# Nanobody mutations against a DUF3489 domain-containing protein

The target was a DUF3489 domain-containing protein from Alphaproteobacteria.

Target sequence: MAKAAKTTNPETLAKEDAPTPKGPRVTKQQIMIDMLSRPEGATIEELAEATQWLGHTVRGAMSGALKKKLGLTITSEKEDPRGRVYRLT

Starting nanobody: QVQLVESGGGVVQPGRSLRLSCAASGSTSRILVMGWYRQAPGKQRELVASIYWAVGIANYADSVKGRFTISRDNSKNTMYLQMNSLKPEDTAVYYCYAEESTGDNPDYEELYDYWGQGTQVTVSS

A model of the two together, with the target as the first chain:
């Protein structure tokens, strides 16, 4: 198929179908992990903004994907005025 | 669909600066991450800098930390790369990159990649 899609016409290709590199595969889950790993941590609202998830989806991802599936330990502490801040340990 | 257009590349002497821009257009509301990759002749494409679009958190390759600054203007859907103290080893084609993710299920994400055409940066002694 790749050869069939490439023209051998004398009017040479201006563009070619080179192998498309894959992106870094940064998932919403990975964004959460990165934010929670930083010293400043993250609030639910900040995580929701970053992922475009609703707050309850963020809470579900923390309890399910991060804590249960990945076995990560997440702590939290209230840090006014910012609110409750979550961090990986 | 997202379209990415880079600008700002050129030829400069070592120690000088350039500022790259990448304008995103089309259906941009689900962009999760934007970034810059570069590829020098004979080398693999490598990450230079990325930014989590909604929150503005930046990440940098070690080779550019302290010299390059990524930033964004969400009102213009435009990302910038300020490249200071340029070195010959920074010579490459620089590609704008965007990733979007769809769905509300944390157990399943569909990722879509978009790439610009690239802009040449040449640092010549």
């Amino acid at each position: 198929m790749a050869k069939a899609a490439k023209t051998t016409n004398p009017e040479t290709l201006a563009k070619e179908d080179a192998p498309t590199p894959k992106g870094p595969r940064v998932t919403k889950q990975q964004i959460m992990i990165d934010m929670l790993s930083r010293p400043e941590g993250a609030t639910i609202e900040e995580l929701a903004e970053a992922t475009q998830w609703l707050g309850h989806t963020v809470r579900g991802a923390m309890s399910g994907a991060l804590k249960k599936k990945l076995g990560l330990t997440i702590t939290s502490e209230k840090e006014d005025p910012r609110g409750r801040v979550y961090r990986l340990t | 669909q997202v379209q990415l257009v880079e600008s700002g590349g050129g030829v400069v002497q070592p120690g000088r600066s350039l500022r790259l821009s990448c304008a995103a257009s089309g259906s941009t509301s689900r962009i999760l991450v934007m970034g810059w990759y570069r590829q020098a002749p004979g080398k693999q494409r490598e990450l230079v800098a990325s930014i989590y679009w909604a929150v503005g958190i930046a990440n940098y390759a070690d080779s550019v930390k302290g010299r390059f600054t990524i930033s964004r203007d969400n009102s213009k859907n435009t990302m910038y790369l300020q490249m200071n103290s340029l070195k010959p080893e920074d010579t490459a084609v620089y590609y704008c990159y965007a990733e979007e993710s769809t769905g509300d299920n944390p157990d399943y994400e569909e990722l879509y990649d978009y790439w610009g055409q690239g802009t040449q940066v040449t640092v010549s002694s």

Nothing was measured in a laboratory: every structure and outcome here was a computed prediction.

## CDR3 and CDR1 around target Lys28

Trial 1 introduced S101W, G103W and D107S and gave a large predicted loss, leaving the starting design as the incumbent. Binder Ser101 had rested against target Lys28, the Gly103 backbone had hydrogen-bonded to target Lys28 and Trp53, and Asp107 had paired with target Lys69. The mutant could not be placed reliably, so crowding by the tryptophans was only a possible cause.

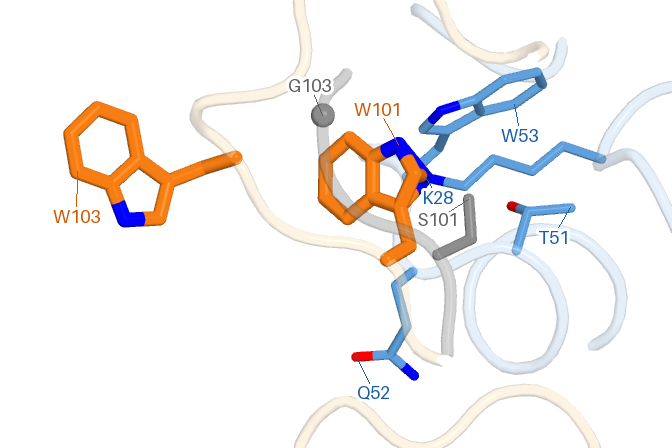
S101W and G103W beside target Lys28, Gln52 and Trp53, with old side chains gray, new ones orange and target residues blue. Here and below, any dashes link polar atoms that lie close in one sampled model; a bond that most other predictions lack is treated as absent in the text.

In trial 2, R30G was computed to be neutral and was not kept. Arginine and glycine both only grazed target Gln52, suggesting that the long side chain contributed little.

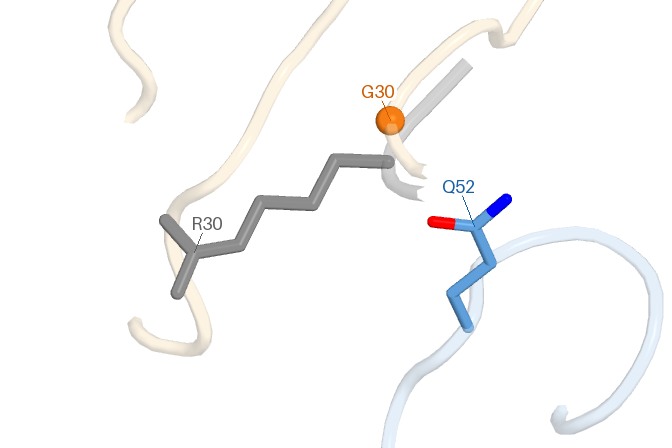
R30G beside target Gln52.

Trial 3, combining E99I, D104L and L111V, scored level with the incumbent, which stayed. Binder position 99 exchanged hydrogen bonds to the backbone of target Arg25 and Val26 for nonpolar contact with Pro24 and Val26. Position 104 remained peripheral, and the shorter Val111 hardly reached target Arg25. The new packing may have offset the losses.

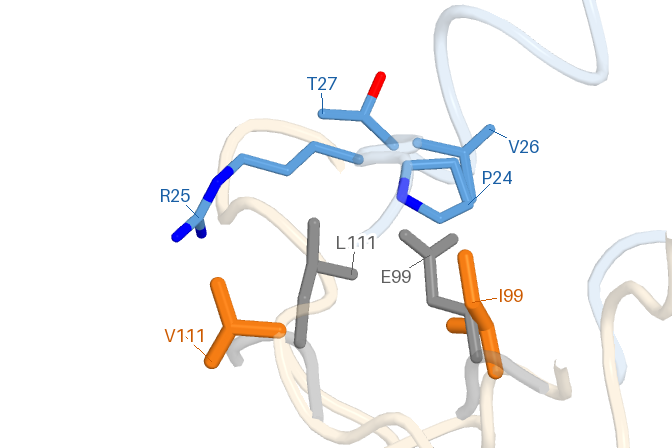
E99I and L111V along target Pro24 to Thr27.

Trial 4 paired E99D with L111W, made no appreciable predicted difference and was set aside. In a shifted pose, binder Asp99 left the target backbone for a salt bridge with target Lys22, while Trp111 spread from target Arg25 to Thr7 and Lys28. The bridge to target Lys69 disappeared, perhaps cancelling these additions.

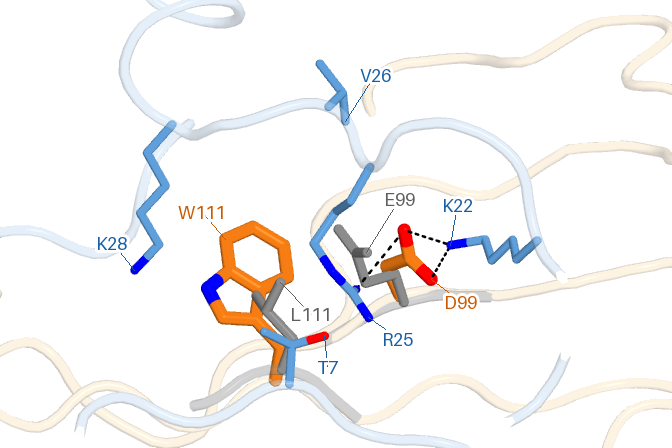
E99D and L111W with target Thr7, Lys22, Arg25 and Lys28, the old binder overlaid on the new pose.

L32M, in trial 5, left the score essentially unchanged and was dropped. Leucine had touched target Lys28, Ile31 and Thr51, whereas the more flexible methionine touched Lys28 and Gln52, apparently an even exchange.

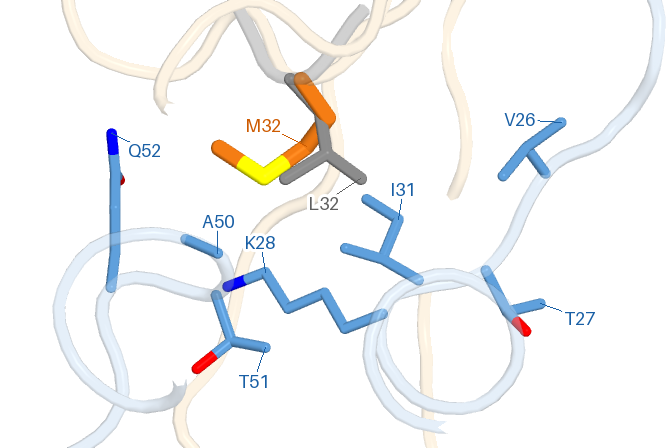
L32M among target Lys28, Ile31, Thr51 and Gln52.

Trial 6 combined S29N with L111Y and was computed to be favorable, so both entered the incumbent. Like leucine, binder Tyr111 contacted target Arg25, but it also reached Thr27 and hydrogen-bonded to the Lys28 backbone. Binder Glu109 gained bonds to target Lys28 and Trp53, although the Lys69 bridge was lost. Position 29 lost its backbone hydrogen bond to target Gln52 in this model, making tyrosine the likelier contributor, but neither mutation was tested alone.

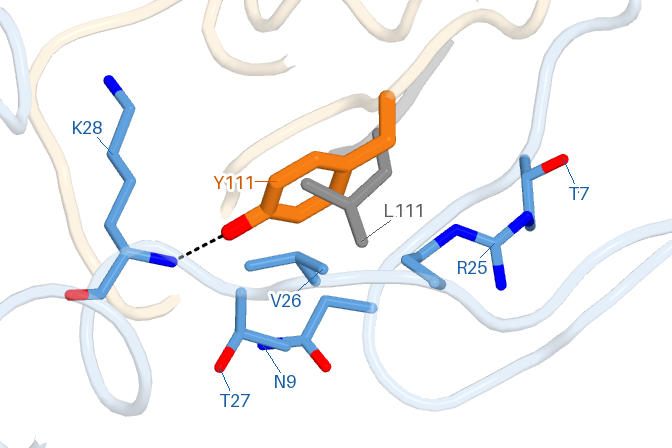
L111Y beside target Arg25, Thr27 and Lys28.

## CDR2 and the target helices

Trial 7 made Y52L, A54N and D113N, with a neutral predicted result, and none was retained. Binder Leu52 kept contact with target Ile31 but lacked tyrosine's hydrogen bond to Asp34. Binder Asn54 added a bond to the backbone of target Glu49, possibly compensating. In CDR3, position 113 was marginal with either residue.

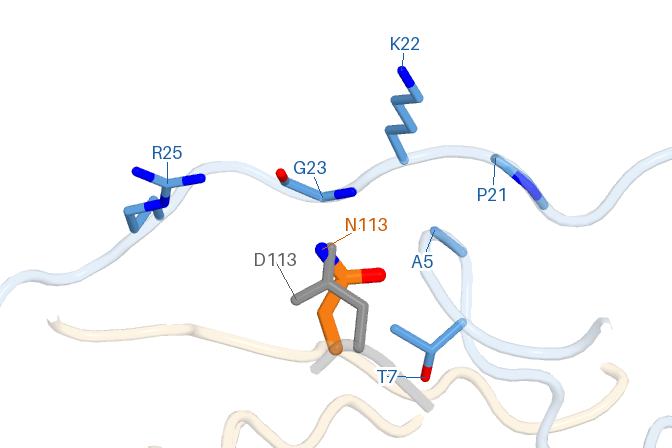
D113N near target Thr7, Lys22, Gly23 and Arg25.

In trial 8, A54G was superior by the score and joined the incumbent. Removing the methyl group reduced contact with target Glu49, yet binder Tyr52 gained target Met35, and both the binder's Ala58 backbone and its Asn59 hydrogen-bonded to target Arg38. Glycine's small size or backbone freedom may have let CDR2 settle more closely.

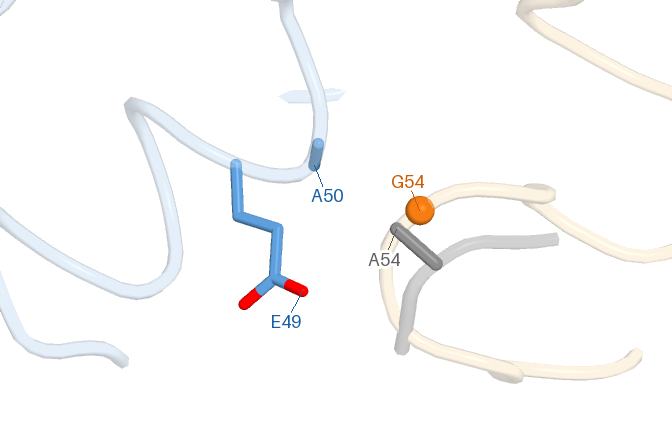
A54G beside target Glu49 and Ala50.

## The target's Pro24–Lys28 segment and neighboring helices

Trial 9 applied Y97Q and E99M, which were computed to be unfavorable and discarded. Binder Tyr97 and Glu99 had hydrogen-bonded to the backbone of target Pro24 and Val26, respectively. Methionine lay against target Arg25 and Val26, but glutamine only brushed Gly23, and the pose moved. Losing both backbone anchors together may have been responsible.

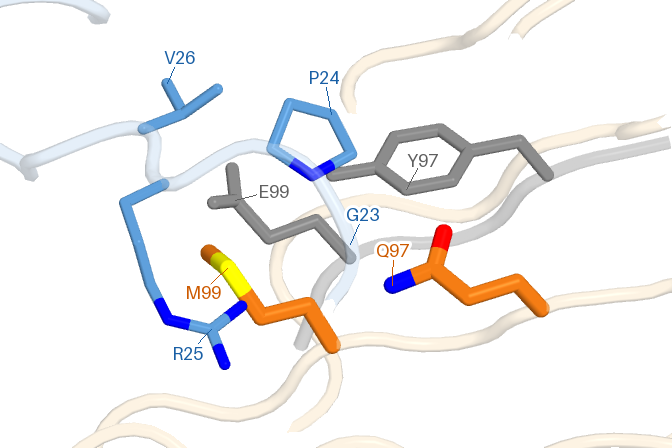
Y97Q and E99M along target Gly23 to Val26.

With S101T and Y111E, trial 10 was far inferior by the score, and the incumbent stood. No dependable pose emerged to explain this. Binder Ser101 had made only light contact, whereas Tyr111 had covered target Thr27 and Lys28 and bonded to the latter's backbone, a role glutamate was probably unable to fill.

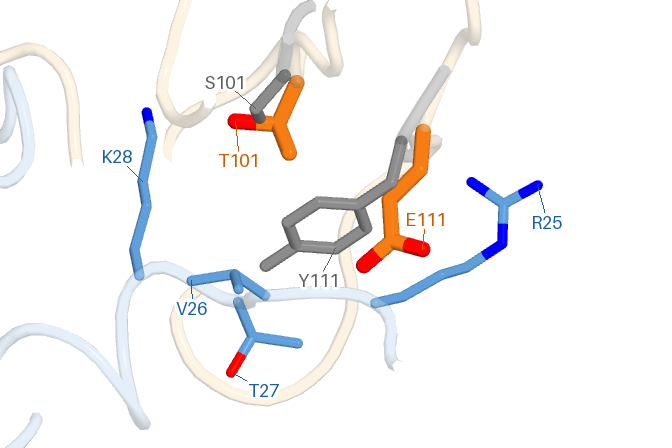
S101T and Y111E near target Arg25 to Lys28.

Trial 11 introduced N29S, I57L and E99G, produced a large predicted loss and was rejected. Binder Ser29 preserved the backbone bond to target Gln52 that asparagine made in the incumbent, and Leu57 still touched target Met35 and Arg38. Gly99 gave up both packing and hydrogen bonding with target Val26, making it the main suspect, although CDR2 also lost contacts.

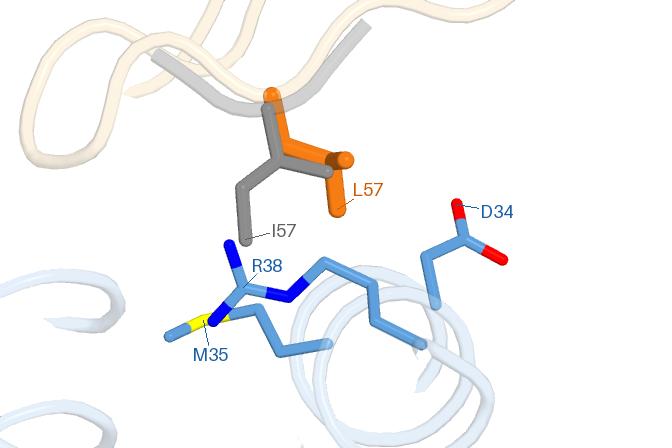
I57L beside target Asp34, Met35 and Arg38.

L32I, E99T and Y111F, in trial 12, were computed to be strongly unfavorable and were not adopted. The pose shifted, with binder Ile32 keeping only target Ile31 and Thr99 no longer engaging target Val26. Binder Phe111 still lay along the target loop but had no hydroxyl for the Lys28 backbone. Any of these changes could have contributed.

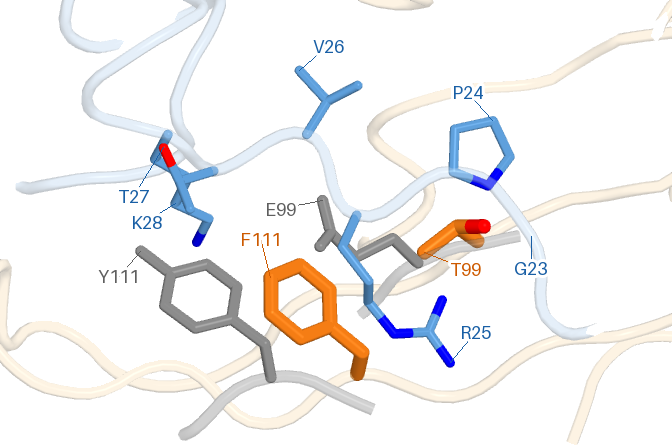
E99T and Y111F along target Gly23 to Lys28.

Trial 13 paired E99N with S101T and scored far below the incumbent, which remained. The shorter binder Asn99 scarcely reached target Val26, Thr101 made no lasting contact, and Tyr111 lost its bond to the target Lys28 backbone. Lost reach at position 99, or branching at position 101, may have unsettled CDR3.

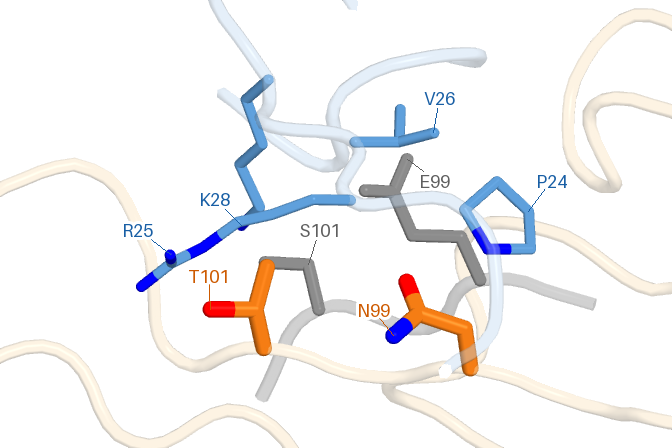
E99N and S101T near target Val26 and Lys28.

In trial 14, V55P, I57V and E99L brought a large predicted loss and were not carried forward. Binder Pro55 lost target Glu49, Val57 lost target Met35, and Leu99 touched target Arg25 and Val26 without glutamate's hydrogen bond. The pose moved, plausibly because CDR2 and CDR3 were disturbed together.

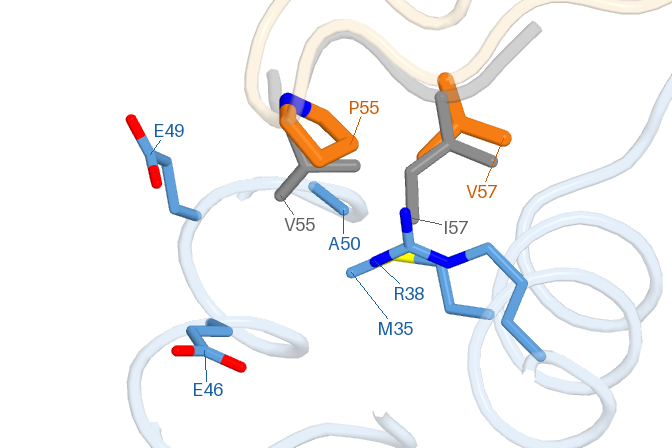
V55P and I57V beside target Met35, Arg38, Glu49 and Ala50.

Trial 15 combined R30G, L32F and E99M for a predicted gain, and this design became the incumbent. Binder position 30 stayed peripheral, while Phe32 retained target Lys28 and Ile31 but not Thr51. Binder Met99 traded the Val26 hydrogen bond for packing across target Pro24, Arg25 and Val26. Binder Ser101 and Asp104 gained hydrogen bonds to target Lys28 and Leu54, respectively, as Tyr97 and Gly103 of the binder each lost one. Because E99M had also appeared in the unfavorable trial 9, it could not be credited alone.

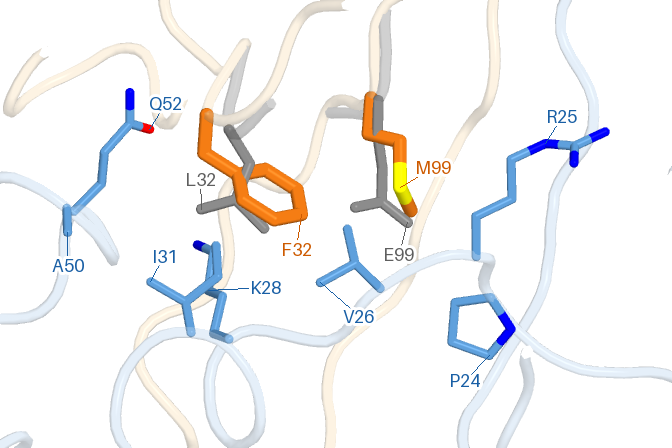
L32F and E99M with target Pro24, Val26, Lys28 and Ile31, the old binder overlaid on the new pose.

## Target Arg38 and the N-terminal segment

Trial 16, carrying A58Q and Y112M, was inferior by the score and left the incumbent in place. Binder Met112 touched target Lys6 as tyrosine had, but position 58 lost its backbone hydrogen bond to target Arg38, and binder Val55 lost target Glu46. This pointed tentatively to disruption of CDR2.

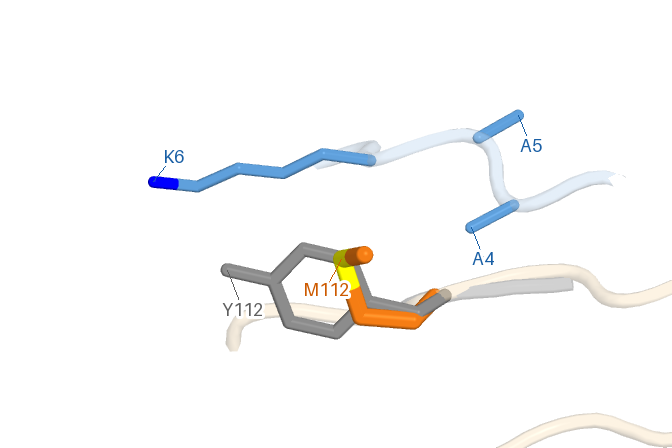
Y112M beside target Ala4, Ala5 and Lys6.

Trial 17 made G30S, F32L and Y111R, which were computed to be strongly unfavorable and rejected. Position 30 remained marginal, and binder Leu32 regained target Thr51. In a shifted pose, binder Arg111 bonded to the backbone of target Pro24 but lost tyrosine's bonds to Thr7 and Lys28. A positive charge may also have been poorly suited beside target Arg25 and Lys28.

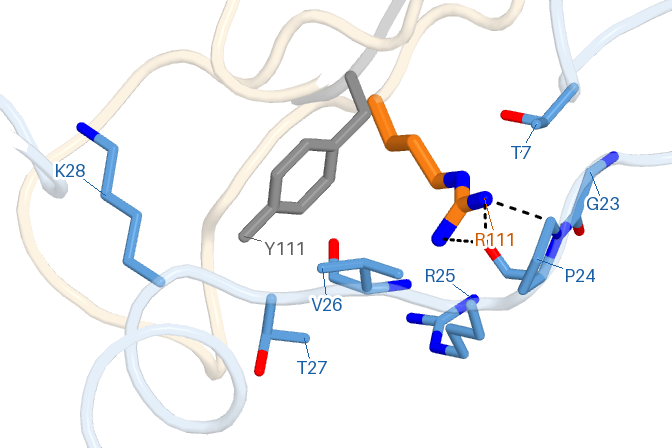
Y111R near target Thr7, Pro24, Arg25 and Lys28.

## The whole interface

The best design came from trial 15 and carried S29N, R30G, L32F, A54G, E99M and L111Y. It was far superior to the start by the score, with a confidently predicted interface.

Final nanobody: QVQLVESGGGVVQPGRSLRLSCAASGSTNGIFVMGWYRQAPGKQRELVASIYWGVGIANYADSVKGRFTISRDNSKNTMYLQMNSLKPEDTAVYYCYAMESTGDNPDYEEYYDYWGQGTQVTVSS

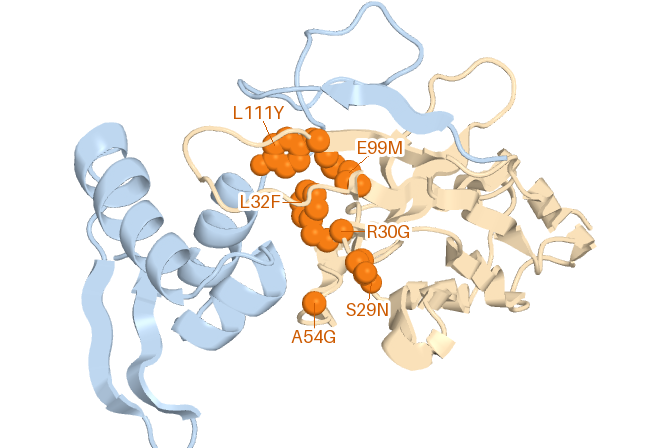
The final complex, with the target pale blue, the binder pale orange and side chains differing from the start as orange spheres.

The predictions favored a binder that combined packing with backbone hydrogen bonds along target Pro24 to Lys28. Tyrosine at binder position 111 supplied both, supported by an acidic Glu109 against target Lys28, a sizeable hydrophobic residue at position 32, and glutamate or methionine reaching target Val26 from position 99. In CDR2, they favored glycine at position 54, the only gain isolated to one mutation, alongside nonpolar contact from positions 52, 55 and 57 around target Met35 and hydrogen bonds from positions 58 and 59 to target Arg38.

The predictions disfavored designs that enlarged binder Ser101, replaced Tyr111 with glutamate, phenylalanine or arginine, put glutamine at position 58 or 97, or put glycine, threonine, asparagine or leucine at position 99. All of these came with other mutations, so their individual costs remained uncertain.